User: How does this starting nanobody sit on its target, a HEAT repeat domain-containing protein from a marine sediment metagenome?

Target: MAENKDVEGLIGVLIHNKNKHIVKRAIFALGEIKDKKAVEPLIEVGLKSGLITIRSAAIRALGDIGSNEAVKPLTMLMNDEKEKLNVREEISEVLGKIASEEVVTSLIAALG

Starting design: QVQLVESGGGLVQAGGSLRLSCTASGRTSNILIMAWFRQAPGKERDRVSAILVAIGKAWYHDSVKGRFTISRDNAKNTVYLQMNSLKPEDTAVYYCAALHYESEKYSDYKAYWGQGTQVTVSS

Computed backbone of the complex, before any changes:
Amino acid sequence: MAENKDVEGLIGVLIHNKNKHIVKRAIFALGEIKDKKAVEPLIEVGLKSGLITIRSAAIRALGDIGSNEAVKPLTMLMNDEKEKLNVREEISEVLGKIASEEVVTSLIAALG
Amino acid sequence: QVQLVESGGGLVQAGGSLRLSCTASGRTSNILIMAWFRQAPGKERDRVSAILVAIGKAWYHDSVKGRFTISRDNAKNTVYLQMNSLKPEDTAVYYCAALHYESEKYSDYKAYWGQGTQVTVSS
């Protein structure tokens, strides 16, 4: 209950707040809480931020949460030639962390 | 939009080795995972190995760990399965599969399969 409200409040900060330092702290907190409700907002707002520091924070938070839902969007960003090299290297580390045998086999099982 | 062609199967004595290849063509930059499956007669298709192509991280079914190695040659869009210490129970048709994303949409995956290549391990 209180943990659930905290997550929604932090997601609200991520989406609406204009102060990059406050947003970055919210992203870090979402990664520590590990609630999957944060995954979609981190992908749609955090990974798509124009600010490298926010994208990097979102990448790390997605790694901490560990949801398989992040594998595709992180791979797409890693393959984007416009993305900075150091961000792409960070994505590689995070993908290695979240793409566990169970996650990969679940994605492959959807193949039939 | 993605075609997969396997090769390298054949007949081998127990304890022997084979190397399977799977070459992808078409929109290969959108391939997320490449994998090997196998299907023995009368059995369901089973997982063998997979690789997350962007970073080269590999996974193996327990029954093949230490004996099989999956790898990728990025320049050739080819995935290999090096199969060592082969056993009669490894006899199966081996299929290459690719999980491909078609768009930016979050869960818009599509699967592509090769025709399969026969591996027969005689005792």

Reply: Every structure and binding outcome here comes from computation, not experiment. Numbering runs sequentially along each chain.

The nanobody lies across several target helices. CDR1 spans the target's V71, K72, T75, L107 and I108, while CDR2 covers a stretch from M78 to I108. CDR3 reaches target I43, E69, K72, M76, L107 and L111, and framework residues meet T105, I108 and L111. Each design is compared with its parent, the best so far.

User: What do A54G, I55L and W59N do together in CDR2?

Reply: Predicted affinity falls, so the parent stays. Binder A54 grazes target T75, M78 and N79, I55 rests against M78, S92 and L95, and W59 covers A99, S100, E101 and V104. The new design cannot be placed reliably. Lost nonpolar surface may matter, but no single substitution can be blamed.

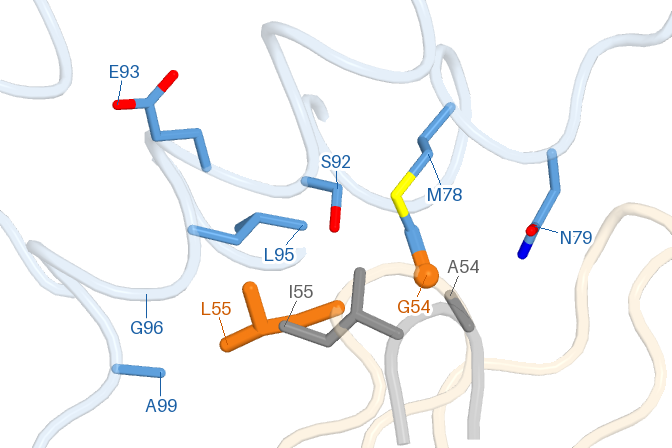
I55L and A54G near target M78, S92 and L95, with old side chains gray, new ones orange and target residues blue. Here and below, any dashes link polar atoms that lie close in one sampled model; the discussion ignores those that don't recur across predictions.

User: What about E104W in CDR3?

Reply: The predicted effect is positive, and this becomes the parent. The glutamate meets only target M76, whereas tryptophan also reaches I43, L47, K48 and P73. Its broad ring probably suits this largely nonpolar patch. Elsewhere, binder S29 gains a backbone hydrogen bond to target N79, and binder A97 meets target L111.

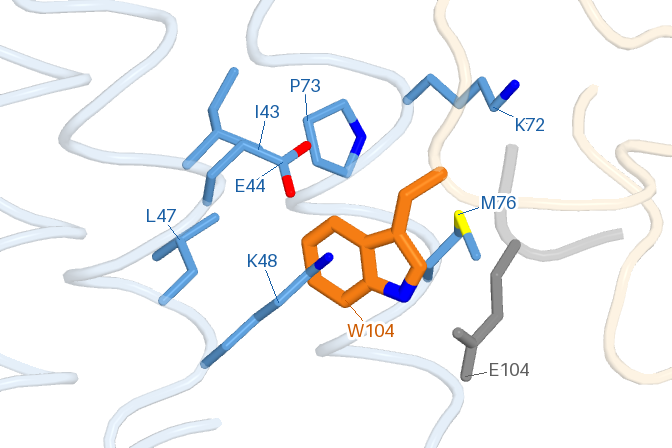
E104W with target I43, L47, K48, P73 and M76.

User: And D108T, in the same loop?

Reply: It is predicted to be harmful and is dropped. The aspartate only brushes target K72, and threonine makes no lasting contact. Binder S103 and K105 also lose their backbone hydrogen bonds to K72, suggesting that aspartate helps shape the loop.

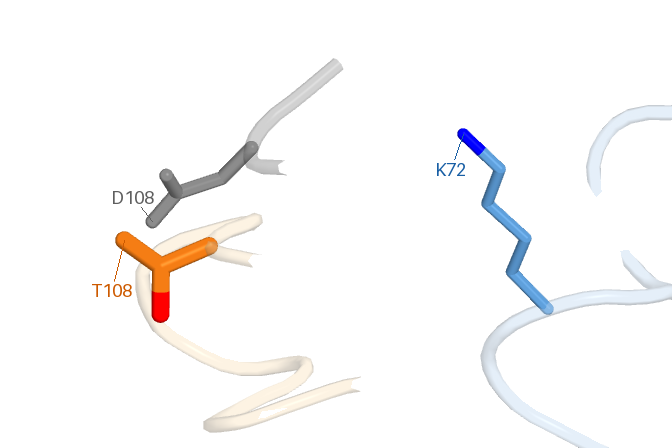
D108T beside target K72.

User: How does A35H in CDR1 fare?

Reply: Predicted affinity is much lower, so alanine stays. It sits at the edge of contact with target L111, and histidine leaves no dependable binding arrangement. There is probably too little room for a ring.

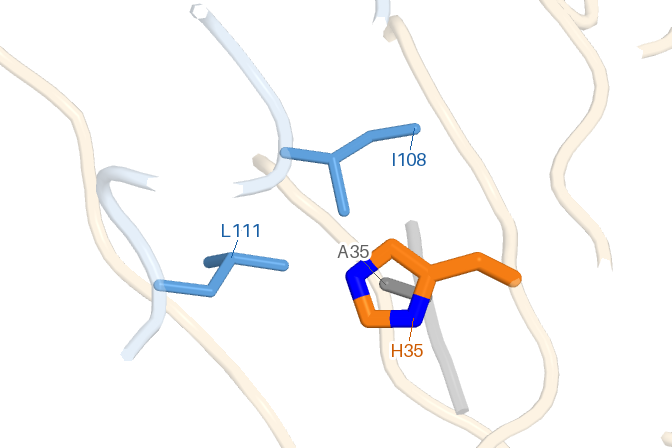
A35H near target I108 and L111.

User: What does I31E do in CDR1?

Reply: It is predicted to be neutral, and the parent is unchanged. Neither side chain touches the target consistently, which may be why a charge is tolerated.

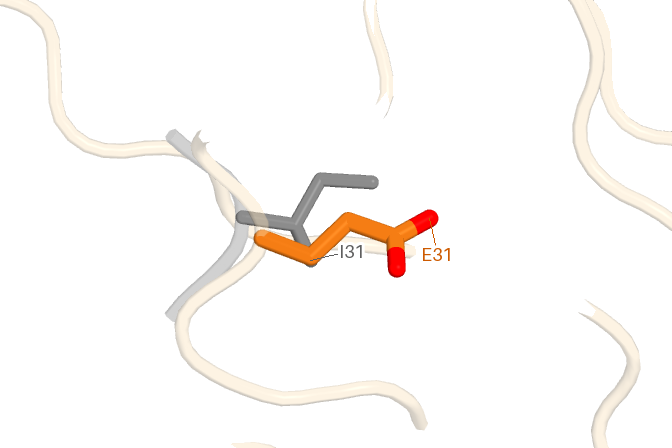
I31E, with no target residue close enough to draw.

User: What happens with Y109R in CDR3?

Reply: The predicted effect is negative, so it is set aside. Tyrosine lies against target K72, while arginine only skims target A110. Placing a positive charge near that lysine may be unfavorable, despite added contacts from binder R47 and Y101.

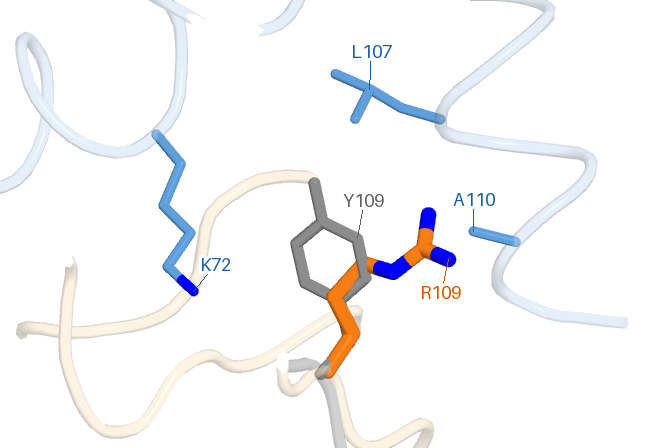
Y109R with target K72, L107 and A110.

User: And L52V in CDR2?

Reply: Predicted affinity is lower, and leucine stays. It reaches target V71, whereas the shorter valine just grazes V104, probably leaving this nonpolar space underfilled.

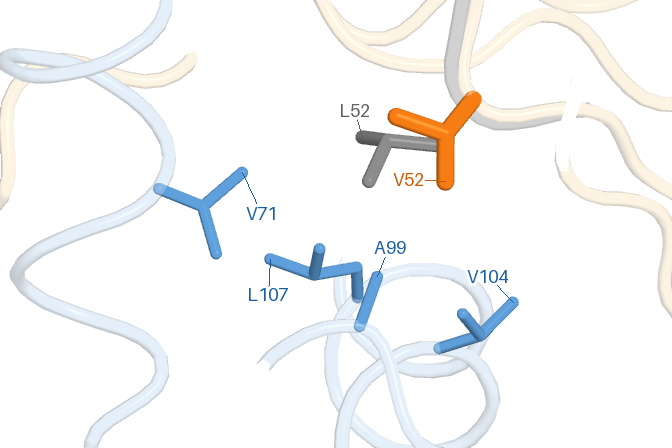
L52V among target V71, A99, V104 and L107.

User: What about L52P?

Reply: This is predicted to be strongly deleterious and is discarded. Leucine's contact with target V71 gives way to an uncertain placement of the whole binder. Proline lacks both leucine's reach and a backbone NH, so it may distort the base of CDR2.

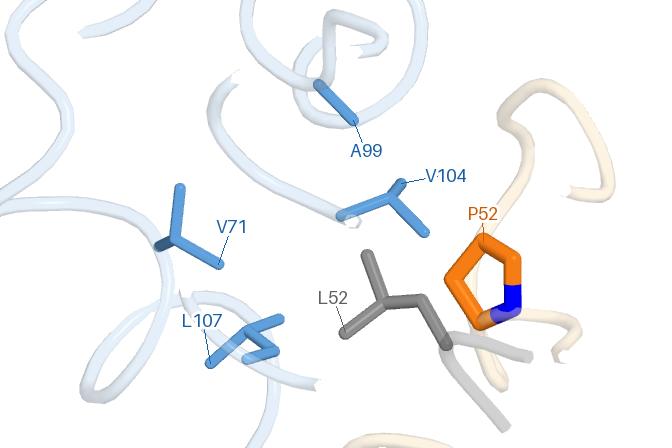
L52P among target V71, A99, V104 and L107.

User: How about V53P in CDR2, with Y101F and A111S in CDR3?

Reply: Predicted affinity rises, and all three enter the parent. Binder position 53 stays off the target. Phenylalanine keeps tyrosine's contacts with target K72 and M76 and adds T75. Where alanine brushes target L111, serine hydrogen-bonds to its backbone. Binder R47 also gains target A109. Either CDR3 substitution could help, but their shares are unresolved.

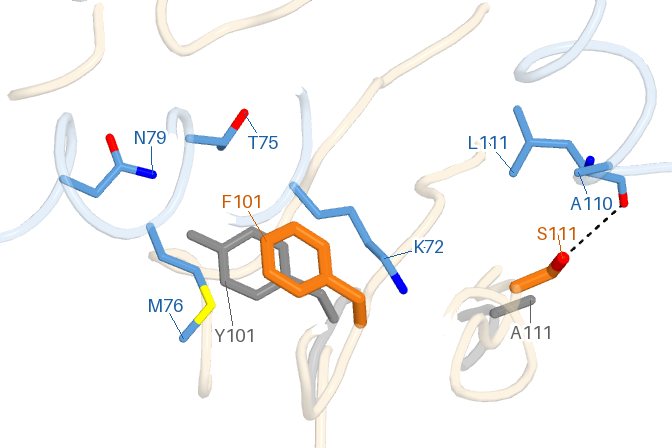
Y101F and A111S with target K72, T75, M76 and L111.

User: What about S29H in CDR1, with A97V and F101Y in CDR3?

Reply: The predicted effect is strongly negative, and none is kept. Binder position 29 retains its backbone bond to target N79, and position 97 still meets target L111. Tyrosine loses target T75, while binder W59 loses T105 and binder K57 gains A99. These modest shifts neither explain so large a drop nor identify its cause.

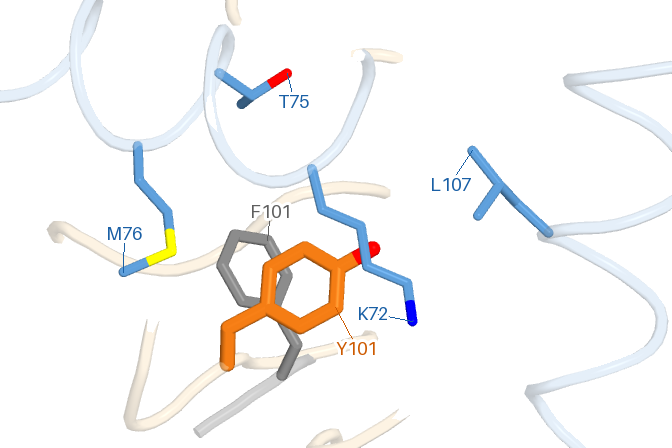
F101Y with target K72, T75, M76 and L107.

User: How does W104Y in CDR3 compare?

Reply: It is predicted to be harmless but no better, so tryptophan stays. Tyrosine keeps target I43 and P73, trades K48 and M76 for E44 and K72, and hydrogen-bonds to E44. Either aromatic ring seems able to cover this patch.

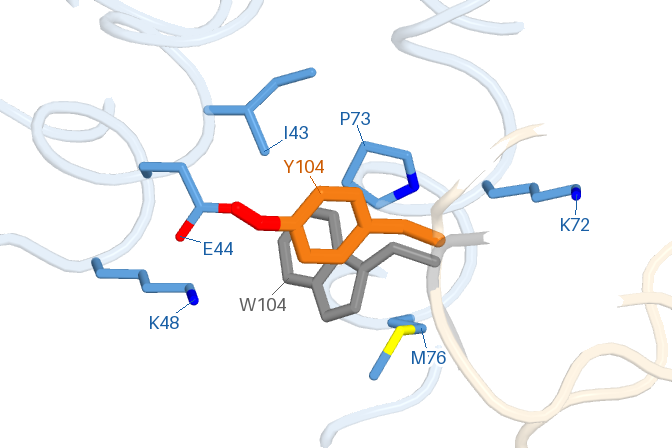
W104Y with target I43, E44, K48, K72, P73 and M76.

User: And L99F, also in CDR3?

Reply: Predicted affinity falls sharply, so the parent stands. Leucine nestles among target L107, A110 and L111, but with phenylalanine the complex has no trustworthy placement. The rigid, larger ring probably crowds this site.

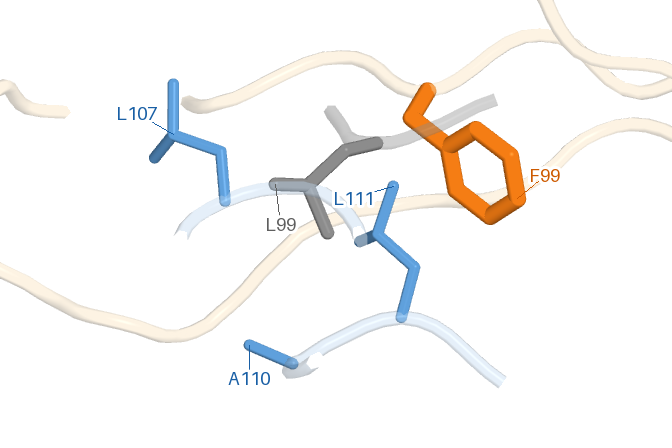
L99F with target L107, A110 and L111.

User: What does L32S do in CDR1?

Reply: It is predicted to be very harmful and is rejected. Leucine bridges target T75 and L107, while small, polar serine holds neither. Binder R47 also loses target A109, and binder S111 its bond to target L111, so the nonpolar bridge may steady the wider interface.

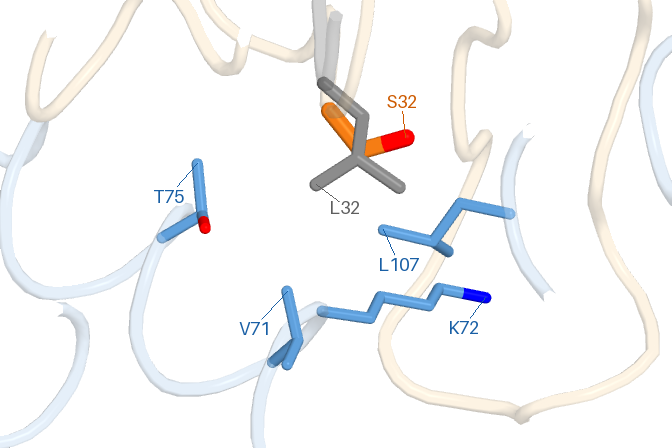
L32S with target V71, K72, T75 and L107.

User: What about Y109N in CDR3?

Reply: Predicted affinity is much higher, making this the parent. Tyrosine leans on target K72, whereas asparagine hydrogen-bonds to it. Binder W104 shifts from target K48 and M76 toward E40 and bonds to E44, and binder L32 trades target L107 for K72. A compact, uncharged acceptor may suit the lysine and let the loop settle differently.

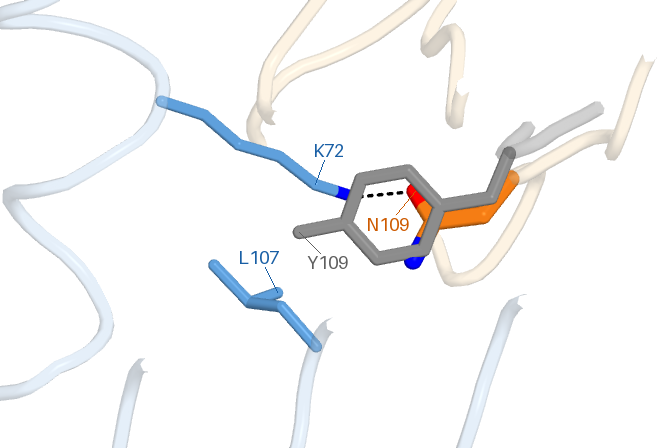
Y109N with target K72 and L107.

User: How do A35G in CDR1, and A98V and S111A in CDR3, fare together?

Reply: The combination is predicted to be deleterious and is dropped. Binder positions 35 and 98 still only graze target L111. Alanine cannot make serine's hydrogen bonds to the backbone of target A110 and L111. That loss may outweigh new framework contacts with target G112, though it is not isolated.

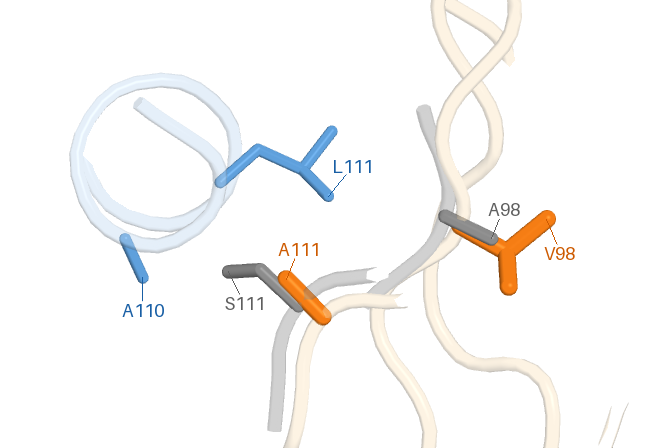
S111A and A98V beside target A110 and L111.

User: And W104T in CDR3?

Reply: The predicted effect is negative, so tryptophan remains. Threonine keeps target K72 and P73 and picks up M76, but loses E40, I43 and E44, including the hydrogen bond. It seems too short to span the patch.

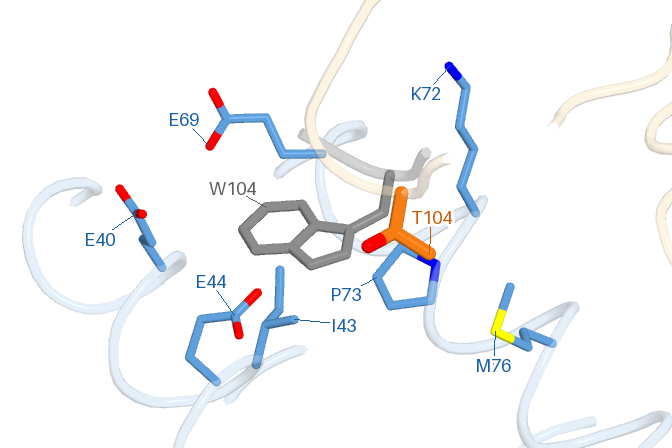
W104T with target E40, I43, E44, K72, P73 and M76.

User: What does W59R do in CDR2?

Reply: Predicted affinity is lower, and the parent is retained. Tryptophan covers target V104, T105 and I108. Arginine keeps I108, forms a salt bridge with E101 and hydrogen-bonds to T105 and the E101 backbone. However, it loses V104, and binder K57 loses its bond to target G96. The new polar links apparently do not replace the ring's coverage.

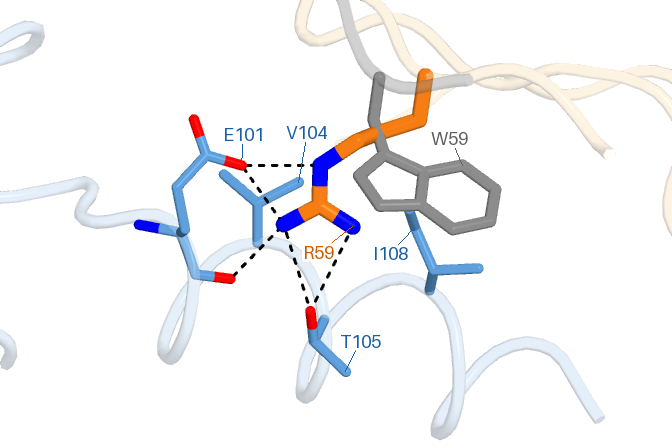
W59R with target E101, V104, T105 and I108.

User: Which design comes out best?

Reply: The one carrying V53P, Y101F, E104W, Y109N and A111S. Its predicted affinity is much higher than the starting design's, and its interface is modelled with confidence.

Final design: QVQLVESGGGLVQAGGSLRLSCTASGRTSNILIMAWFRQAPGKERDRVSAILPAIGKAWYHDSVKGRFTISRDNAKNTVYLQMNSLKPEDTAVYYCAALHFESWKYSDNKSYWGQGTQVTVSS

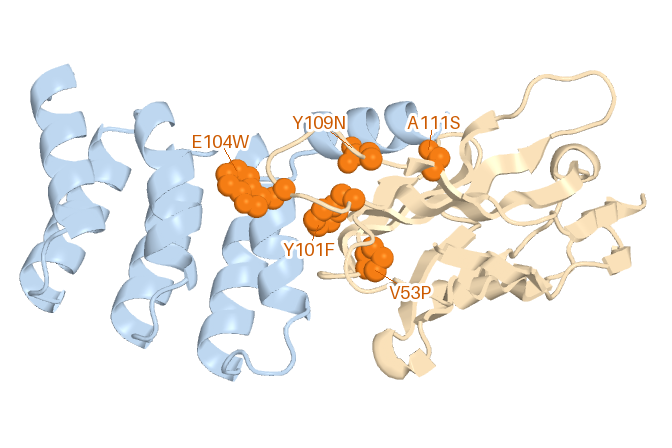
The final complex, with the target pale blue, the binder pale orange and side chains that differ from the start as orange spheres.

User: What does this target want from a binder?

Reply: The predictions favor closely fitted nonpolar side chains on its helices: leucine at binder positions 32, 52 and 99, tryptophan at 59 over target V104 and I108, and tryptophan or tyrosine at 104 over target I43 and P73.

Around target K72, they favor asparagine at binder 109 and keeping aspartate at 108. Binder F101 against target T75 and M76, and binder S111 bonding to the target backbone, also belong to the best design, though neither is assessed alone.

They argue against larger rings at binder 35 or 99, valine or proline at 52, serine at 32, threonine at 104 or 108, and arginine at 59 or 109.